# A helical minibinder against a Wallemia cyclin

The target was a cyclin from the fungus Wallemia, or possibly one domain of that protein.

Target sequence: MDDLIEFDTNNLIDLLDKFLLDELSKETNNTATRTTPTTSACIDSLNNPSSLQLFQAKSIPTISIKNYLSRILRYCPSTNQVFLSLLVYFNRMKSLSNVFTLNSYNIHRLIIAGITVSSKFLSDIFYTNSRYAKVGGLPLSELNQLELHFLLLNDFNLFINKSEIDFYFKLLLEH

Starting binder, 68 residues: MSEARREYIELVRLLKRLARSNPSYEALLRIFEAYEEAIVDDDDDVFALVVDAMRRALVRAAFRGASQ

The predicted pose of the binder on its target:
Amino acid sequence: MDDLIEFDTNNLIDLLDKFLLDELSKETNNTATRTTPTTSACIDSLNNPSSLQLFQAKSIPTISIKNYLSRILRYCPSTNQVFLSLLVYFNRMKSLSNVFTLNSYNIHRLIIAGITVSSKFLSDIFYTNSRYAKVGGLPLSELNQLELHFLLLNDFNLFINKSEIDFYFKLLLEH
Amino acid sequence: MSEARREYIELVRLLKRLARSNPSYEALLRIFEAYEEAIVDDDDDVFALVVDAMRRALVRAAFRGASQ
């Protein structure tokens, strides 16, 4: 596990990119399950049925996932743990919601929101929301909303134990 | 100043006090303290969302402390 700390972050981003692209492919192959009105609507205590919709871009961004992650690393340097935490949080969001899926329309906004939250929660080094918004290619007001809804969709359970990180690191290495 | 913004300020003050004596609140303070300067307008809808999120986070953190 000390292997994670010394692992090259650019190589981690390559592994993460390949893993996320495969996850997008799996989610596209599954028929979208329409939530009955009684399950997902009851879970969202903000009474905002469009909480997940805030992450949907109007069009598929032209920047690749790899280049987006690399841009974040370049301008908002982050630890390997912060990047891996995205997989932990995305998996939790899948477990909490029947309708949450990763797709080409939402992955970029999910990434920048997750990095913003994770850097502040898991790291001693973090930047202003203005800087995350600029790097993410979003207006600050939109990033602020995405950050808040990322927290809500994770029910403010931000702690990640060592076994969770180790599981995803091993999963990426074996992918 | 809007009612939601005033409530936000009071909750940040509470969170600052809690964070002095309990490190589990420090990360939440990092997240929520940023909104005072990041929201350039008095947008009541955005502050109301932040206030609701802060209340939920505080209840969640208190429940975790009680379970330990």
């Amino acid at each position: 596990m000390d292997d994670l700390i010394e692992f090259d972050t650019n190589n981690l981003i390559d592994l993460l990119d390949k893993f996320l692209l495969d996850e997008l492919s799996k989610e596209t192959n599954n028929t979208a399950t329409r939530t009955t009105p009684t399950t997902s609507a009851c879970i969202d205590s903000l009474n905002n049925p469009s909480s997940l919709q805030l992450f949907q871009a109007k069009s598929i961004p032209t920047i690749s996932i790899k280049n987006y992650l690399s841009r974040i690393l370049r301008y908002c340097p982050s630890t390997n743990q912060v990047f891996l935490s995205l997989l932990v949080y995305f998996n939790r969001m899948k477990s909490l919601s029947n309708v949450f899926t990763l797709n080409s329309y939402n992955i970029h906004r999910l990434i920048i929101a997750g990095i913003t939250v994770s850097s502040k929660f898991l790291s001693d080094i973090f930047y202003t929301n203005s800087r995350y918004a600029k790097v993410g290619g979003l207006p600050l007001s939109e990033l602020n909303q995405l950050e808040l809804h990322f927290l809500l969709l994770n029910d403010f359970n931000l702690f990640i134990n060592k076994s969770e990180i180790d599981f995803y690191f091993k999963l990426l290495l074996e992918h | 100043m809007s009612e939601a913004r005033r409530e936000y300020i009071e909750l940040v003050r509470l969170l600052k006090r809690l964070a002095r004596s309990n490190p589990s609140y420090e990360a939440l303070l990092r997240i929520f303290e940023a909104y005072e300067e990041a929201i350039v307008d008095d947008d009541d809808d955005v502050f109301a969302l932040v206030v609701d999120a802060m209340r939920r986070a505080l209840v969640r953190a208190a429940f975790r402390g009680a379970s330990q």

The site combined hydrophobic side chains, including target F121, L148, L151 and F156, with charged ones such as K120, D124, E147 and D155. The starting binder met it with its second and third helices. All structures and binding outcomes described here were computed rather than measured.

Each mutant was made from, and compared with, the best design so far, called the parent. Substitutions always refer to the binder, and they were carried forward only where a new parent is named.

## The two helices across the site

The first mutant combined A27D in helix 2 with R56L in helix 3. Binder A27 had rested against target F121, and binder R56 against target F156. The mutant was predicted to bind less strongly than the parent. No reliable binding pose emerged. A carboxylate beside a phenyl ring may have been unfavorable, although the loss of the arginine could equally have mattered.

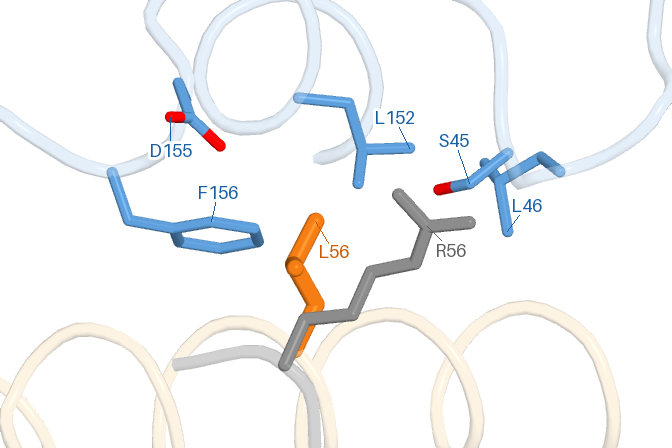
R56L laid onto the parent's pose near target L152, D155 and F156, with the old side chain gray, the new one orange and target residues blue. These views use one predicted model apiece and draw its polar contacts as dashes; the text counts only contacts that most of the models share.

Next came L49F and R64K, both in helix 3. Binder L49 had lain against target L148 and H149, while R64 only grazed target N157 and F159. Predicted engagement of the target was reduced. The complex could not be placed with confidence; a rigid ring may have fitted poorly where leucine had been.

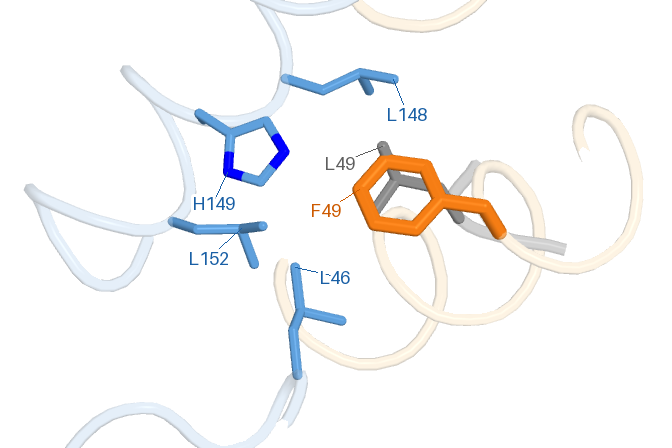
L49F laid onto the parent's pose near target L148, H149 and L152.

R30K was paired with V50I. Binder R30 had hydrogen-bonded to the backbone of target K120 and S123, formed a salt bridge with D124 and leaned on F126. Binder V50 had touched target L148. The mutant was expected to grip more loosely than the parent, and its pose was uncertain. Lysine keeps the charge of arginine but lacks its broad array of hydrogen-bond donors, which may have mattered here.

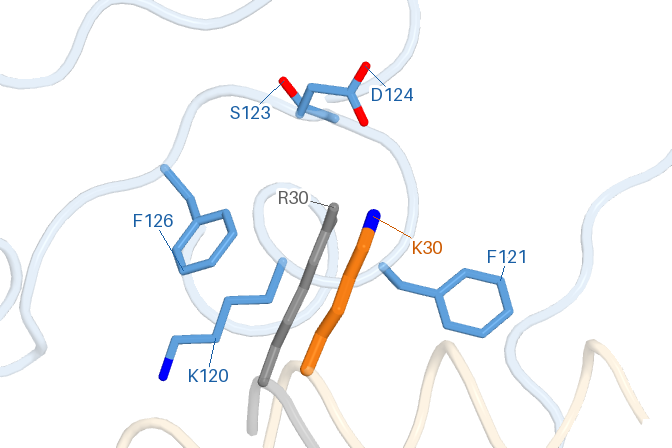
R30K beside target K120, S123, D124 and F126.

L49Q and V50A replaced the neighboring binder residues that had both met target L148, with L49 also reaching H149. This pair was predicted to preserve affinity. The binder adopted a different pose, in which neither new residue kept a steady target contact. The level result therefore said little about how these side chains would suit the original arrangement.

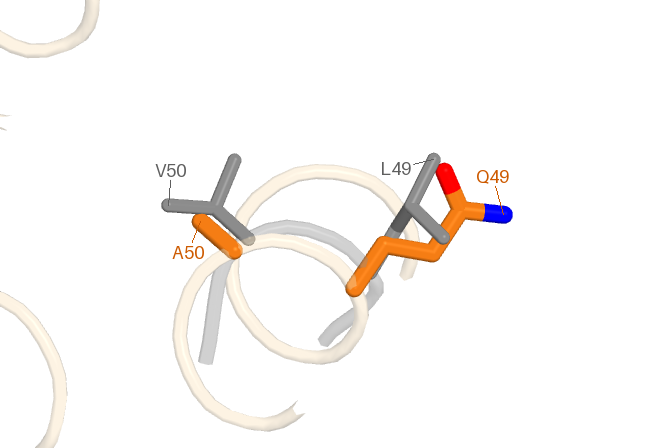
L49Q and V50A, with the old binder laid onto the new pose and no target residue close enough to be drawn.

L49I again altered the leucine facing target L148 and H149, while A57Y enlarged an alanine lying against target F156. Together they loosened the modelled hold on the target. No dependable pose was found. Tyrosine may have crowded F156, or the branched isoleucine may have suited the helix less well.

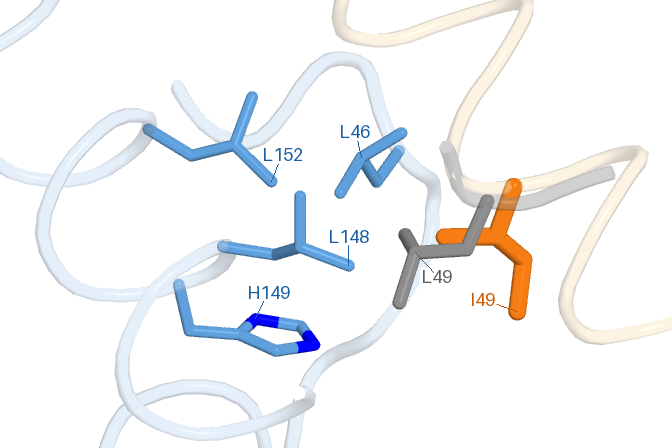
L49I laid onto the parent's pose near target L148, H149 and L152.

R30K was then combined with L49Y, changing the arginine at target K120, S123, D124 and F126 and the leucine at target L148 and H149. Predicted affinity fell, and the binding geometry was unresolved. Both mutants carrying R30K had now fared worse, which suggested a role for the arginine without isolating it.

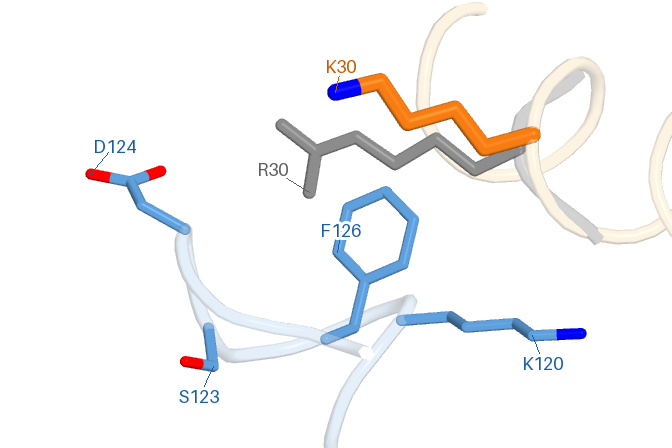
R30K laid onto the parent's pose near target K120, S123, D124 and F126.

## The margins of the interface

I39A and R64Y changed two peripheral residues. Binder I39, in helix 2, had only brushed target N144, as R64 had brushed N157 and F159. The mutant seemed, by prediction, to bind about as strongly as the parent. A39 made no lasting contact, Y64 settled against target N157, and binder L49 lost its contact with target H149. These small gains and losses may have cancelled.

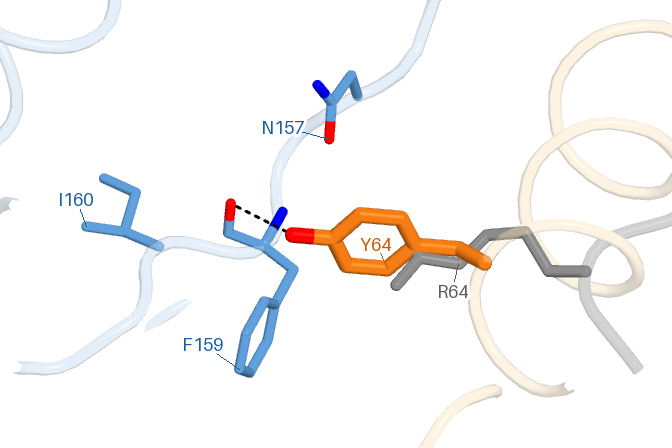
R64Y beside target N157, F159 and I160.

V46I in helix 3 accompanied Q68E at the binder's C-terminus. Neither original residue had touched the target consistently. Computed engagement improved, and this mutant became the parent. I46 just reached target Q145 and L148, whereas E68 still had no steady contact. The extra carbon may have extended the hydrophobic face, but so light a touch did not fully explain the gain.

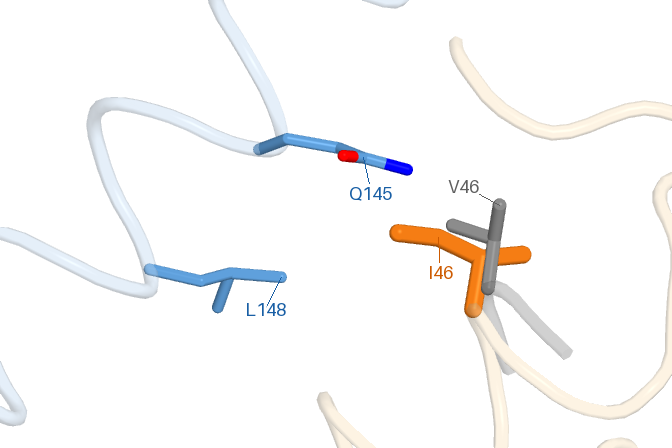
V46I beside target Q145 and L148.

## Residues facing the target's loops

I46S and A53E made two helix 3 positions polar. Binder I46 had skimmed target Q145 and L148, and A53 had sat against target F156. The predicted grip was looser than the parent's, with no trustworthy pose. Glutamate may have been too large for its position or repelled by nearby target D155, while serine gave up hydrophobic surface.

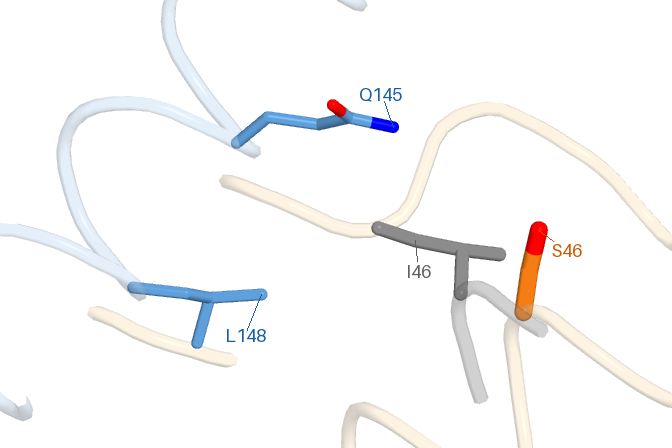
I46S laid onto the parent's pose near target Q145 and L148.

R30A and A38G shortened two side chains in helix 2. Binder R30 had bonded to the backbone of target K120 and S123, paired with D124 and lain against K120 and F126; A38 had no regular target contact. The pair was predicted to lower affinity sharply. The model gave no convincing pose. Alanine could not reproduce the arginine's polar network, and glycine tends to destabilize helices, so both may have contributed.

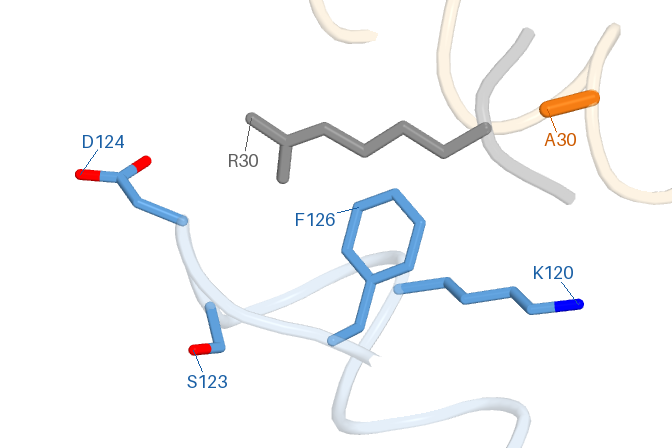
R30A beside target K120, S123, D124 and F126.

R60F and R64K changed successive turns of helix 3. Binder R60 had engaged target D155 through both a salt bridge and a backbone hydrogen bond, and had rested on F156. R64 had lightly touched target F156 and N157. The computed hold became looser. F60 lay against target F156 and N157, and K64 made no steady contact. Aromatic packing apparently did not repay the lost bonds to D155.

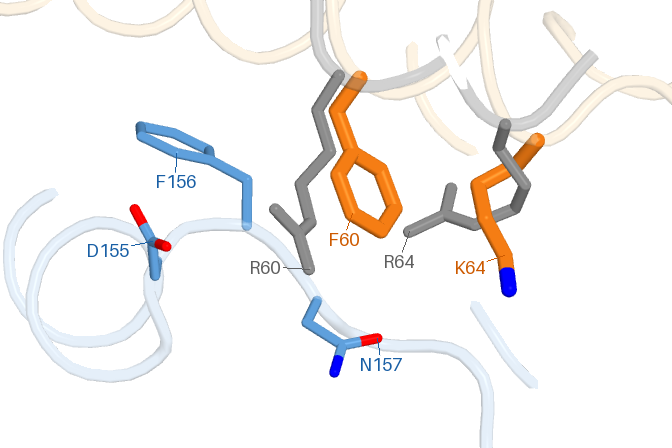
R60F and R64K beside target D155, F156 and N157.

D42Q, in the loop between binder helices 2 and 3, came with A53S. D42 had made no persistent target contact, and A53 had rested on target F156. Predicted affinity rose greatly, and the mutant became the parent. Q42 now lay against target L148, while S53 hydrogen-bonded to target D155 and fitted against both D155 and F156.

The pose also shifted. Binder I31 gained contacts with target F121, F156 and L158, while binder F32 left target L151 and binder Y35 left target N144 and L148. A neutral loop residue and a compact hydroxyl may have allowed a better seating, but their contributions could not be separated.

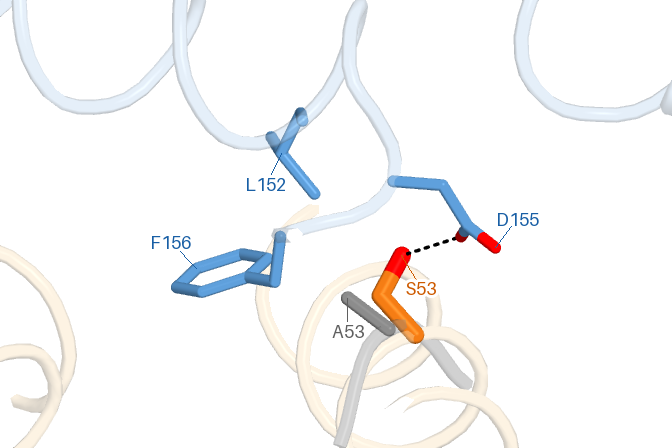
A53S near target L152, D155 and F156, with the old binder laid onto the new pose.

## Helix 2 and the facing side of helix 3

S24A and A38V both lay in helix 2. Binder S24 had no steady target contact, and A38 now just reached target L148. The mutant was predicted to bind more strongly and became the parent. V38 nestled against target N144 and L148, binder L49 gained a contact with target N48, and A24 still had no steady partner. Valine plausibly filled space beside L148, although alanine at 24 may also have steadied the helix.

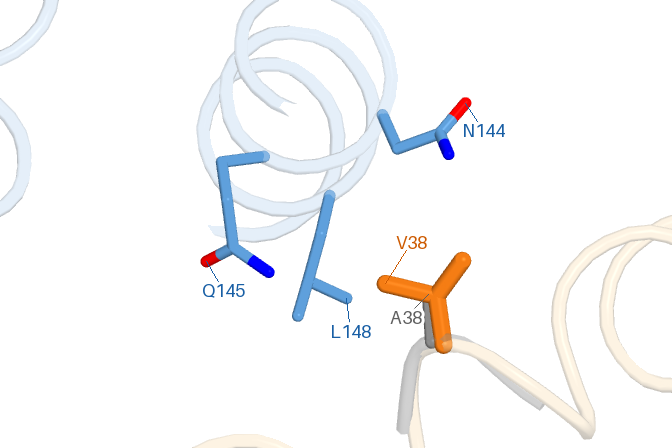
A38V beside target N144, Q145 and L148.

A27K and L49R introduced positive charges. Binder A27 had touched target F121, and L49 now rested on target S45 and N48. Modelled engagement was comparable to the parent's. K27 kept the F121 contact. R49 retained the leucine's partners, reached target L152 and hydrogen-bonded to target S51 and the S45 backbone. Binder I31 and Y35 also gained contacts with target K120. The added interactions brought no net benefit, perhaps because charged groups are costly to remove from water.

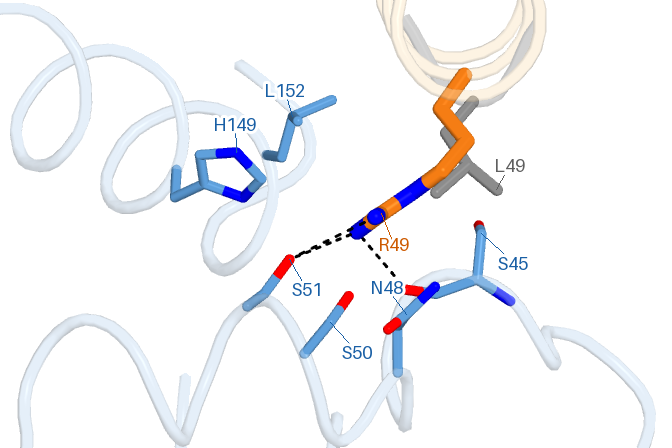
L49R beside target S45, N48, S51 and L152.

Y35E was made with L49M. Binder Y35 had hydrogen-bonded to target E147 and lain against E147 and L151, while L49 had met target S45 and N48. The mutant was expected to grip more loosely. E35 kept the packing partners and formed a salt bridge with target K120, but placed its negative charge close to E147. M49 touched target L152 instead, and binder I46 lost its contact with target H149. Trading a hydrogen bond for repulsion may have outweighed the new salt bridge.

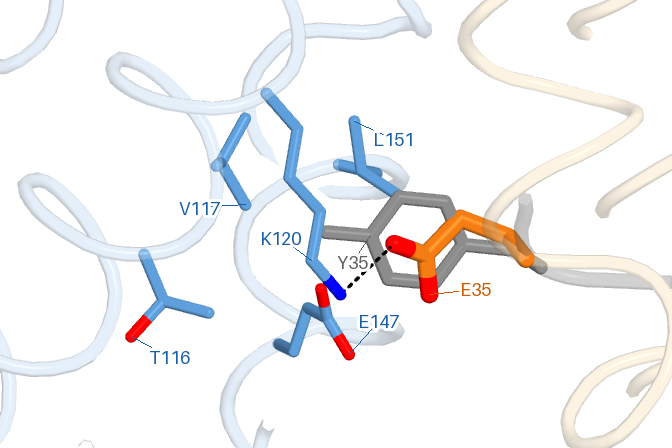
Y35E beside target K120, E147 and L151.

S53N and R60T altered two residues that hydrogen-bonded to target D155. Binder S53 had also fitted against D155 and F156, while R60 had supplied a salt bridge to D155 and touched target N157. This pair was predicted to lower affinity severely. No credible pose remained. Asparagine may have been too bulky for the serine's place, and threonine had neither the reach nor the charge of arginine.

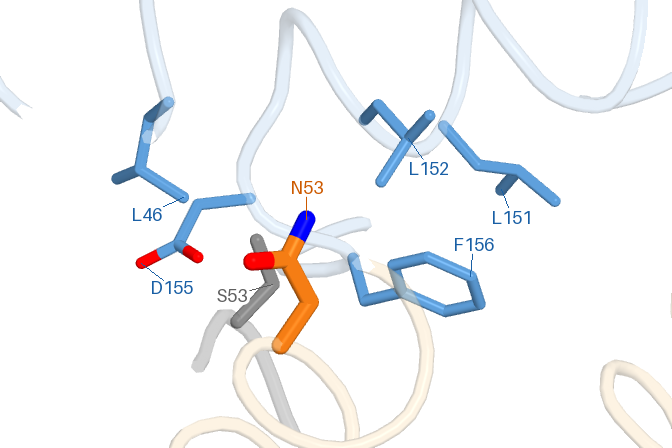
S53N beside target L152, D155 and F156.

## The interface as a whole

The best design carried S24A, A38V, D42Q, V46I, A53S and Q68E. It was predicted to bind far better than the starting binder, with a confidently modelled interface.

Final binder: MSEARREYIELVRLLKRLARSNPAYEALLRIFEAYEEVIVDQDDDIFALVVDSMRRALVRAAFRGASE

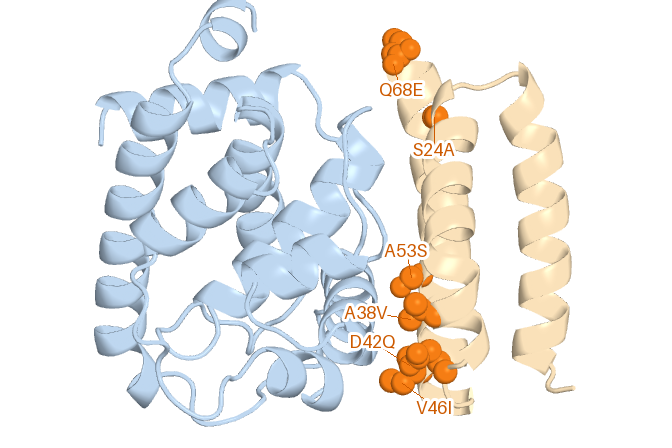
The whole final complex, with the target pale blue, the binder pale orange and side chains that differ from the start as orange spheres.

The predictions favored a hydrophobic center, with binder I31 against target F121, L151, F156 and L158, and binder F32 and V50 also meeting F156. Beside it, they favored moderate, uncharged side chains: binder V38 and Q42 at target L148, and binder I46 at target H149. Binder Y35 offered target E147 a neutral hydrogen-bonding partner.

Target D155 was the polar anchor, best served by a small hydroxyl at binder position 53 and arginines at 56 and 60. Binder R30 was absent from the final contacts, although every mutant replacing it in earlier parents had fared worse. Positions 27 and 49 accepted long, positive side chains without predicted gain.

Because substitutions came in pairs, the cautions remained inferences. The predictions disfavored acidic residues at binder positions 27, 35 and 53, side chains larger than serine at 53, aromatic rings at 49 and 57, glycine at 38, and loss of the arginines that reached target D155.